Reshaping a nanobody against an ABM domain-containing protein

The surface this nanobody covers on its target, an ABM domain-containing protein, combines aromatic side chains on strands with charged and nonpolar ones on helices, plus neighboring loops.

Target sequence: MFAVVYRWRVRPGKEQLLVDGWHRVTVAIHQECGSYGSRLHKADDGTWVAYARWPDRETREKCGTPDPEGEAMMREAIAEYFPETRLTLVDDLLAEPETD

Starting nanobody: QVQLVESGGGSVQAGGSLRLSCAASGSILDFSIVGWFRQAPGKEREGVAALSVGSGKAYYADSVKGRFTVSLDNAKNTVYLQMNSLKPEDTALYYCAANYWLFSRVLEEDAYFYWGQGTQVTVSA

Predicted complex (target, then binder):
């Protein structure tokens, strides 16, 4: 499994626009490229952090940009971009939250 | 923050070649996309070429296909634009641009957050 962490600073008042844009992009790349989805977080320092999962690097690299409208929403919402962090899974100890 | 610096501009006669270089104050490999733009006097700035850093996929404007080549040298931390068969209409200020996110339409200015100050290319008839 391969994962990527993204970090952004969001323009004041554009937080929901980022959420909606990232939602669209995540759904599109999952459906069209076979990604394993993402989680979007608001960090305590005010940045926004997304954790995205993929089967492997090649699958991510072959994925184009299947949702131009979602990308336009992200472009409008993001004030600052930071380098991505690429992650290879070494040990998976995540527990599923209890449902029910 | 991160700075992009172009080099390799100059004057050349039509039919000649030049190679432009783009370096970053940090690692150029941290970017998702590096693009080359140009602005001729009295014209809007236009996308010329771009390189997806992760995949190595290259993109070209129709006006330069077959004449220009974008490439990355990992060892030198540099992206190049090789310009062959130069024409007077290629005369422009050439900019390197980059972003940490790969948008669609990679030859459009709004896909890029970071910009260099440009290097002049002049092609004499």
């Amino acid at each position: 499994m391969f994962a990527v962490v993204y970090r952004w600073r969001v323009r004041p008042g554009k937080e929901q626009l980022l959420v909606d844009g990232w939602h669209r992009v995540t759904v599109a790349i999952h459906q069209e490229c076979g990604s394993y989805g993402s989680r979007l977080h608001k960090a305590d320092d005010g940045t926004w952090v997304a954790y995205a999962r993929w089967p492997d690097r090649e699958t991510r690299e072959k994925c184009g940009t299947p949702d131009p409208e979602g990308e336009a929403m992200m472009r409008e919402a993001i004030a600052e971009y930071f380098p991505e962090t690429r992650l290879t899974l070494v040990d998976d100890l995540l527990a599923e939250p209890e449902t029910d | 923050q991160v700075q992009l610096v172009e080099s390799g501009g100059g004057s050349v006669q039509a039919g000649g070649s030049l190679r432009l270089s783009c370096a970053a104050s940090g690692s150029i490999l941290d970017f998702s996309i590096v693009g080359w733009f140009r602005q001729a006097p009295g014209k809007e700035r236009e996308g010329v070429a771009a390189l997806s850093v992760g995949s190595g996929k290259a993109y070209y404007a129709d006006s330069v296909k077959g004449r220009f080549t974008v490439s990355l040298d990992n060892a030198k931390n540099t992206v190049y634009l090789q310009m062959n068969s130069l024409k007077p209409e290629d005369t422009a200020l050439y900019y390197c641009a980059a972003n940490y996110w790969l948008f669609s339409r990679v030859l459009e200015e709004d896909a890029y957050f970071y910009w260099g100050q440009g290097t002049q290319v002049t092609v004499s008839a």

Residues are numbered sequentially along each chain, not by an antibody scheme. At the start, the binder mainly uses its CDR3 loop, which gathers around target Y81 and reaches the helix bearing target E71, M74 and R75. Every structure and binding outcome here is computed, and none is measured. Each round alters the parent, the best design so far.

1. Binder G54, in CDR2, grazes target E61, while F113, in CDR3, rests on target A79, E80 and Y81. Will the target be bound less tightly after G54A/F113K? Result: Yes, far less tightly, by prediction. The variant has no reliably modelled pose, and the starting design stays. Trading an aromatic ring for a charge may undo the packing on that strand, but this round cannot separate the two changes.

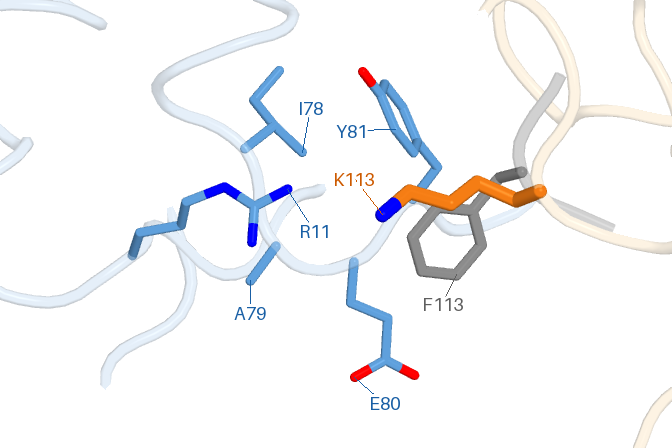
F113K beside target A79, E80 and Y81, with the old side chain gray, the new one orange and target residues blue. Throughout, dashed lines are the polar contacts of just the one model drawn; the text counts only contacts that most of the models share.

2. In CDR3, binder W101 contacts target Y6, W8, W22, M74 and Y81, and binder L102 brushes target T65 and E71. Is W101M/L102Y an improvement over the parent? Result: Yes, a predicted improvement, and it becomes the parent. M101 keeps target W8, M74 and Y81, Y102 skims target E71, and binder F103 gains target M74. Flexible methionine may let the loop settle better on this hydrophobic patch, though either change could be responsible.

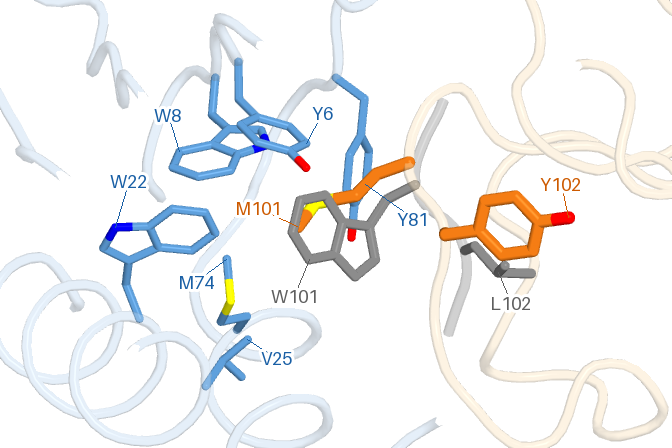
W101M/L102Y with target Y6, W8, W22, M74 and Y81.

3. Binder Y102 only skims target E71, but D110, also in CDR3, holds target R75 through packing, a salt bridge and a backbone hydrogen bond. Does Y102S/D110F leave affinity intact? Result: No, predicted affinity drops steeply. No dependable pose emerges, and the pair is discarded. Losing the negative charge opposite the arginine is a plausible cause, although Y102S may contribute.

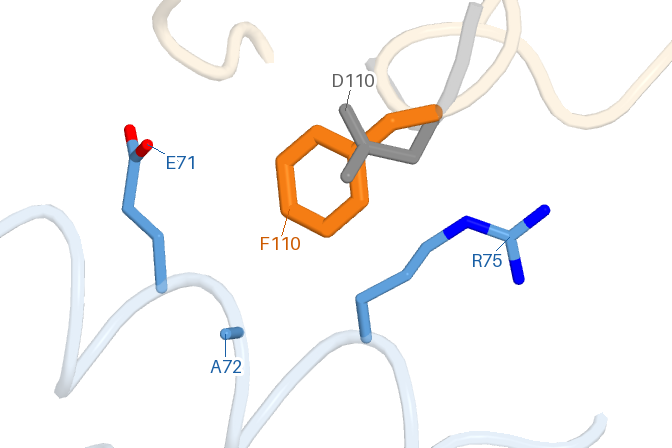
D110F near target E71, A72 and R75.

4. Within CDR3, binder N99 leans on target Y81, while S104 touches target T65 and hydrogen-bonds to target E71 through both side chain and backbone. Is N99T/S104W likely to strengthen binding? Result: No, it is predicted to weaken it greatly. The parent stays, and the variant's contacts are uncertain. Tryptophan lacks serine's hydroxyl and may be too large, while branched threonine could also disturb the loop.

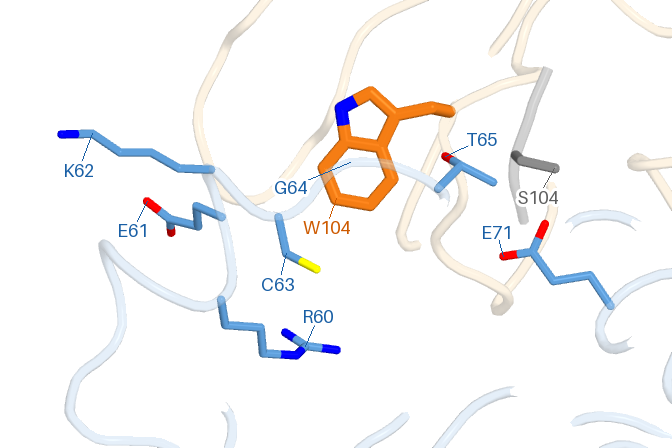
S104W, overlaid on the parent's pose, among target residues including G64, T65 and E71.

5. Binder M101 lies against target W8, M74 and Y81, and binder F113 against target A79 and Y81. Will the target be held less tightly after M101W/F113K? Result: Yes, much less tightly in the prediction. The variant cannot be placed with confidence and is dropped. Since the starting design accommodates tryptophan at 101, suspicion falls on F113K, which this round shares with round 1.

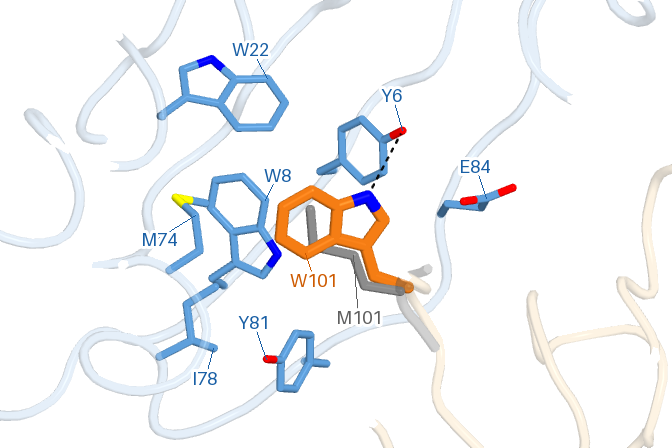
M101W with target Y6, W8, W22, M74 and Y81.

6. Binder S104 sits against target T65 and offers its hydroxyl to target E71. Is S104L an improvement over the parent? Result: No, it is a large predicted step backward. There is no trustworthy pose, and serine stays. This single change shows that the position matters by itself, probably because leucine adds bulk and has no side-chain hydrogen bond to offer glutamate.

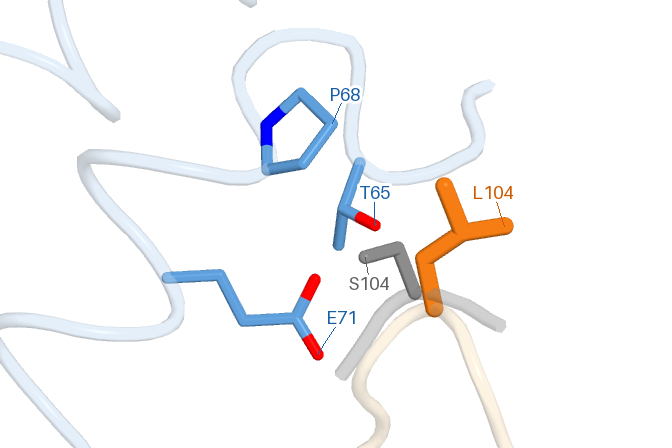
S104L beside target T65, P68 and E71.

7. Binder S55, in CDR2, has no lasting target contact, whereas F103, in CDR3, nestles among target E71, M74, R75 and Y81. Does S55K/F103N preserve affinity? Result: No, computed affinity falls sharply. The complex is unresolved, and neither change is kept. Small, polar asparagine probably cannot replace a ring spanning helix and strand, though the added lysine may also matter.

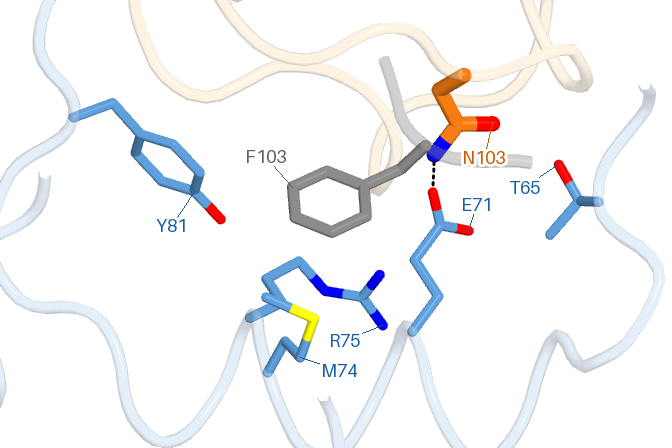
F103N with target E71, M74, R75 and Y81.

8. Binder F103 and S104 both engage target E71, one by packing and the other by hydrogen bonding. Is F103K/S104L likely to strengthen binding? Result: No, binding is expected to be far weaker. No convincing pose is found, so the parent stands. Lysine could in principle pair with the glutamate, but it does not rescue S104L, which is already damaging alone.

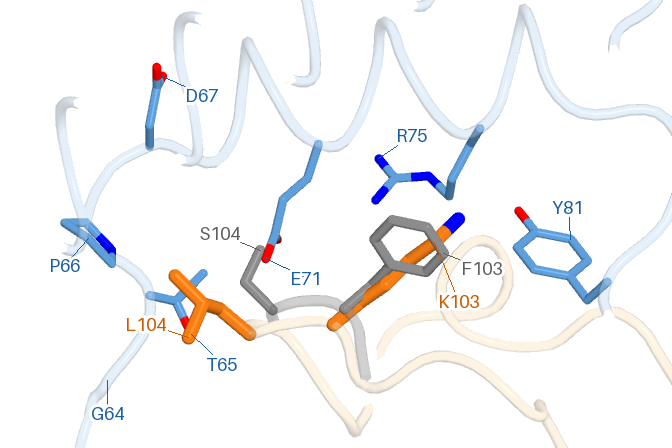
F103K/S104L, overlaid on the parent's pose, with target T65, E71, R75 and Y81.

9. Binder G54 just reaches target E61, and binder F103 lies between the target helix and target Y81. Will the grip loosen after G54S/F103I? Result: Yes, the predicted grip is much looser. The variant's placement is unreliable, and it is set aside. Isoleucine is nonpolar but branched, so position 103 may need a flat ring, although G54S clouds that inference.

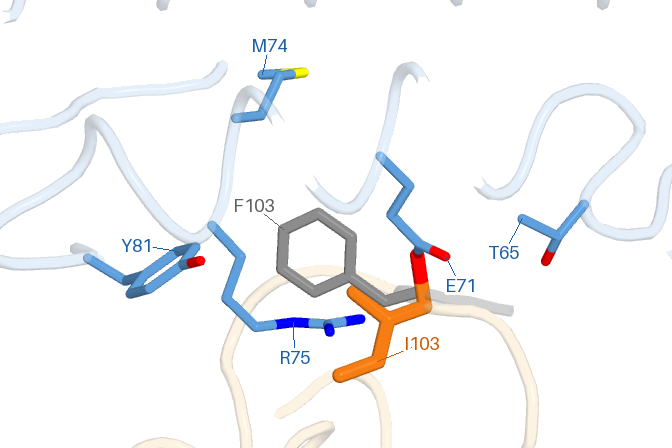
F103I among target T65, E71, M74, R75 and Y81.

10. Binder S104 bonds to target E71 with a hydroxyl held close to the backbone. Does S104Y improve on the parent? Result: No, it is a major setback in the prediction. With no credible pose for the variant, serine remains. Tyrosine also has a hydroxyl, but carries it beyond a large ring, probably too far out to make the same bond.

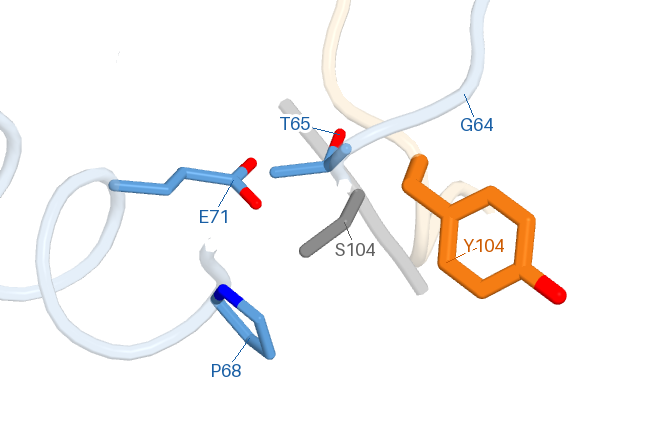
S104Y near target G64, T65, P68 and E71.

11. Binder Y100, in CDR3, lies along target Y81, F82 and P83. Does Y100I leave affinity intact? Result: No, modelled affinity drops heavily. The new contacts cannot be established, and tyrosine is retained. Aromatic rings pack well against proline and other rings, and isoleucine likely cannot provide that broad face.

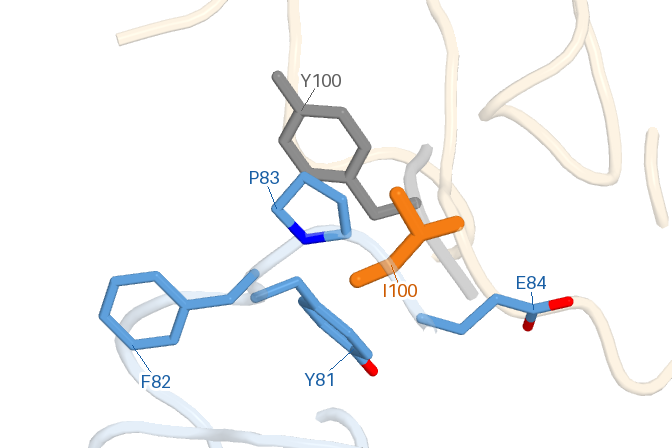
Y100I beside target Y81, F82, P83 and E84.

12. Binder N99 rests against target Y81. Is N99Y likely to tighten binding? Result: No, it is predicted to weaken it severely. No clear pose results, and asparagine stays. Although two tyrosines can stack, binder Y100, M101, F103 and F113 already surround this target residue, so another ring may overcrowd it.

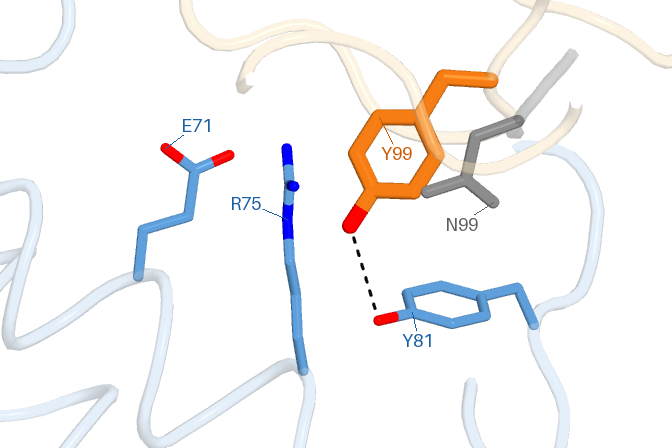
N99Y with target E71, R75 and Y81.

13. Binder F113 covers target A79 and Y81. Will the target be bound less tightly after F113L? Result: Yes, far less tightly, as computed. The variant lacks a dependable pose and is dropped. Leucine preserves nonpolar character, so the size or flatness of phenylalanine appears to matter. This also fits the losses of both variants carrying F113K.

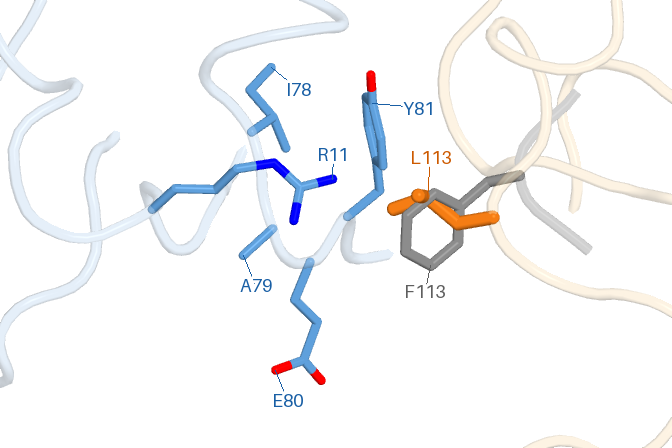
F113L near target I78, A79, E80 and Y81.

14. Binder S55 sits in CDR2 without a consistent partner on the target. Is S55A an improvement over the parent? Result: Yes, predicted binding improves, and the change is carried forward. A55 has no persistent contact either, and binder F103 loses its contact with target M74. The contacts do not explain the gain.

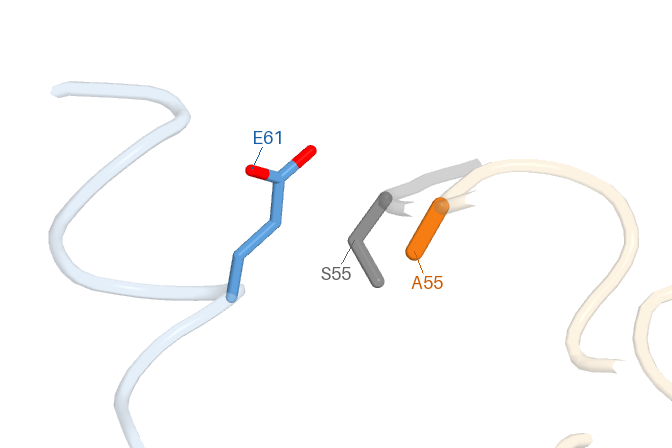
S55A with target E61.

15. In the new parent, binder S104 still meets target T65 and hydrogen-bonds to target E71. Does S104M preserve affinity? Result: No, predicted affinity plunges. The pose is uncertain, and serine is kept. Flexible methionine fares badly, as do leucine and tyrosine, suggesting that this spot needs small size, a well-placed hydroxyl or both.

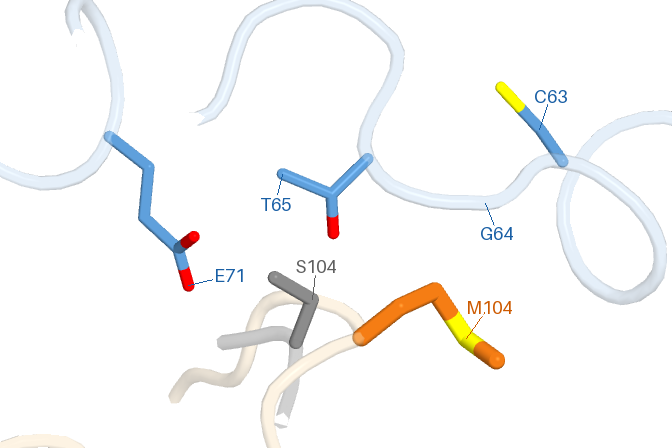
S104M beside target C63, G64, T65 and E71.

16. Binder G54 makes no sustained target contact in this parent. Is G54A likely to strengthen binding? Result: Yes, stronger binding is predicted, and the variant becomes the parent. A54 only brushes target E61, so the benefit may come from alanine restricting CDR2's flexibility. This further implicates F113K in round 1, although the parent there is different.

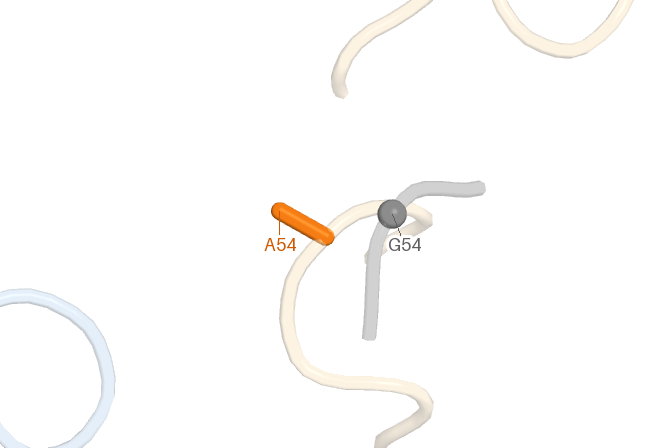
G54A, with no target residue near enough to be drawn.

17. Binder S52, also in CDR2, has no regular contact with the target. Will the target be held less tightly after S52W? Result: No, more tightly, by prediction, and the change is kept. W52 now presses against target E61. Its large ring probably spans a gap that serine cannot, adding contact beside the surface held by CDR3.

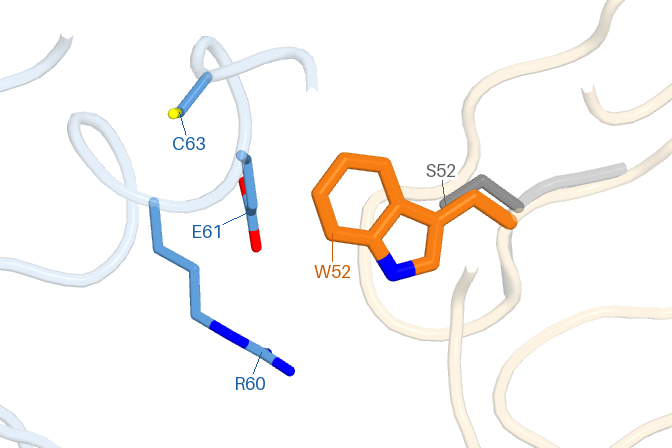
S52W with target R60, E61 and C63.

The best design overall has this sequence: QVQLVESGGGSVQAGGSLRLSCAASGSILDFSIVGWFRQAPGKEREGVAALWVAAGKAYYADSVKGRFTVSLDNAKNTVYLQMNSLKPEDTALYYCAANYMYFSRVLEEDAYFYWGQGTQVTVSA

It carries S52W/G54A/S55A/W101M/L102Y and is predicted to bind far better than the start, with a confidently modelled interface. In that complex, binder W52 and A55 contact target E61, and binder A54 meets target R86. Binder S32 hydrogen-bonds to target E84, and binder R105 lies against target P68.

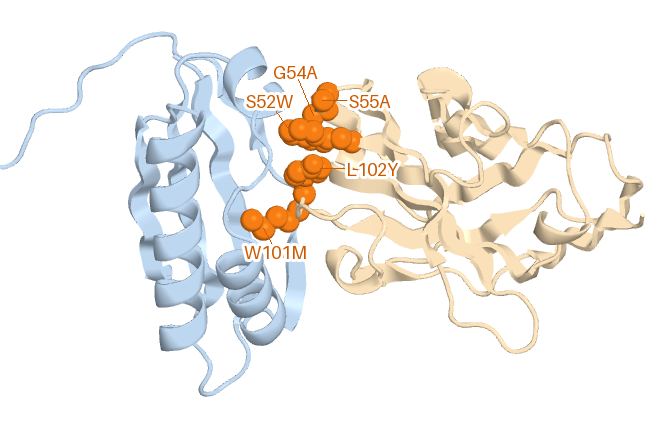
The whole final complex, with the target pale blue, the binder pale orange and side chains that differ from the start as orange spheres.

For this target, the predictions favor an interface carried by CDR3. Keep aromatic rings at binder positions 100, 103 and 113 around target Y81, with compact asparagine at 99. Keep serine at 104 to hydrogen-bond with target E71, and probably aspartate at 110 facing target R75. The evidence for 103 and 110 comes only from paired changes, as does the preference for methionine at 101, on the hydrophobic patch around target W8, with tyrosine at 102.

CDR2 offers room for predicted gains, with tryptophan at 52 reaching target E61 and small alanines at 54 and 55. The predictions disfavor bulky side chains at binder 99 or 104, and aliphatic, polar or charged substitutes for the rings at 100, 103 and 113 wherever those are tried.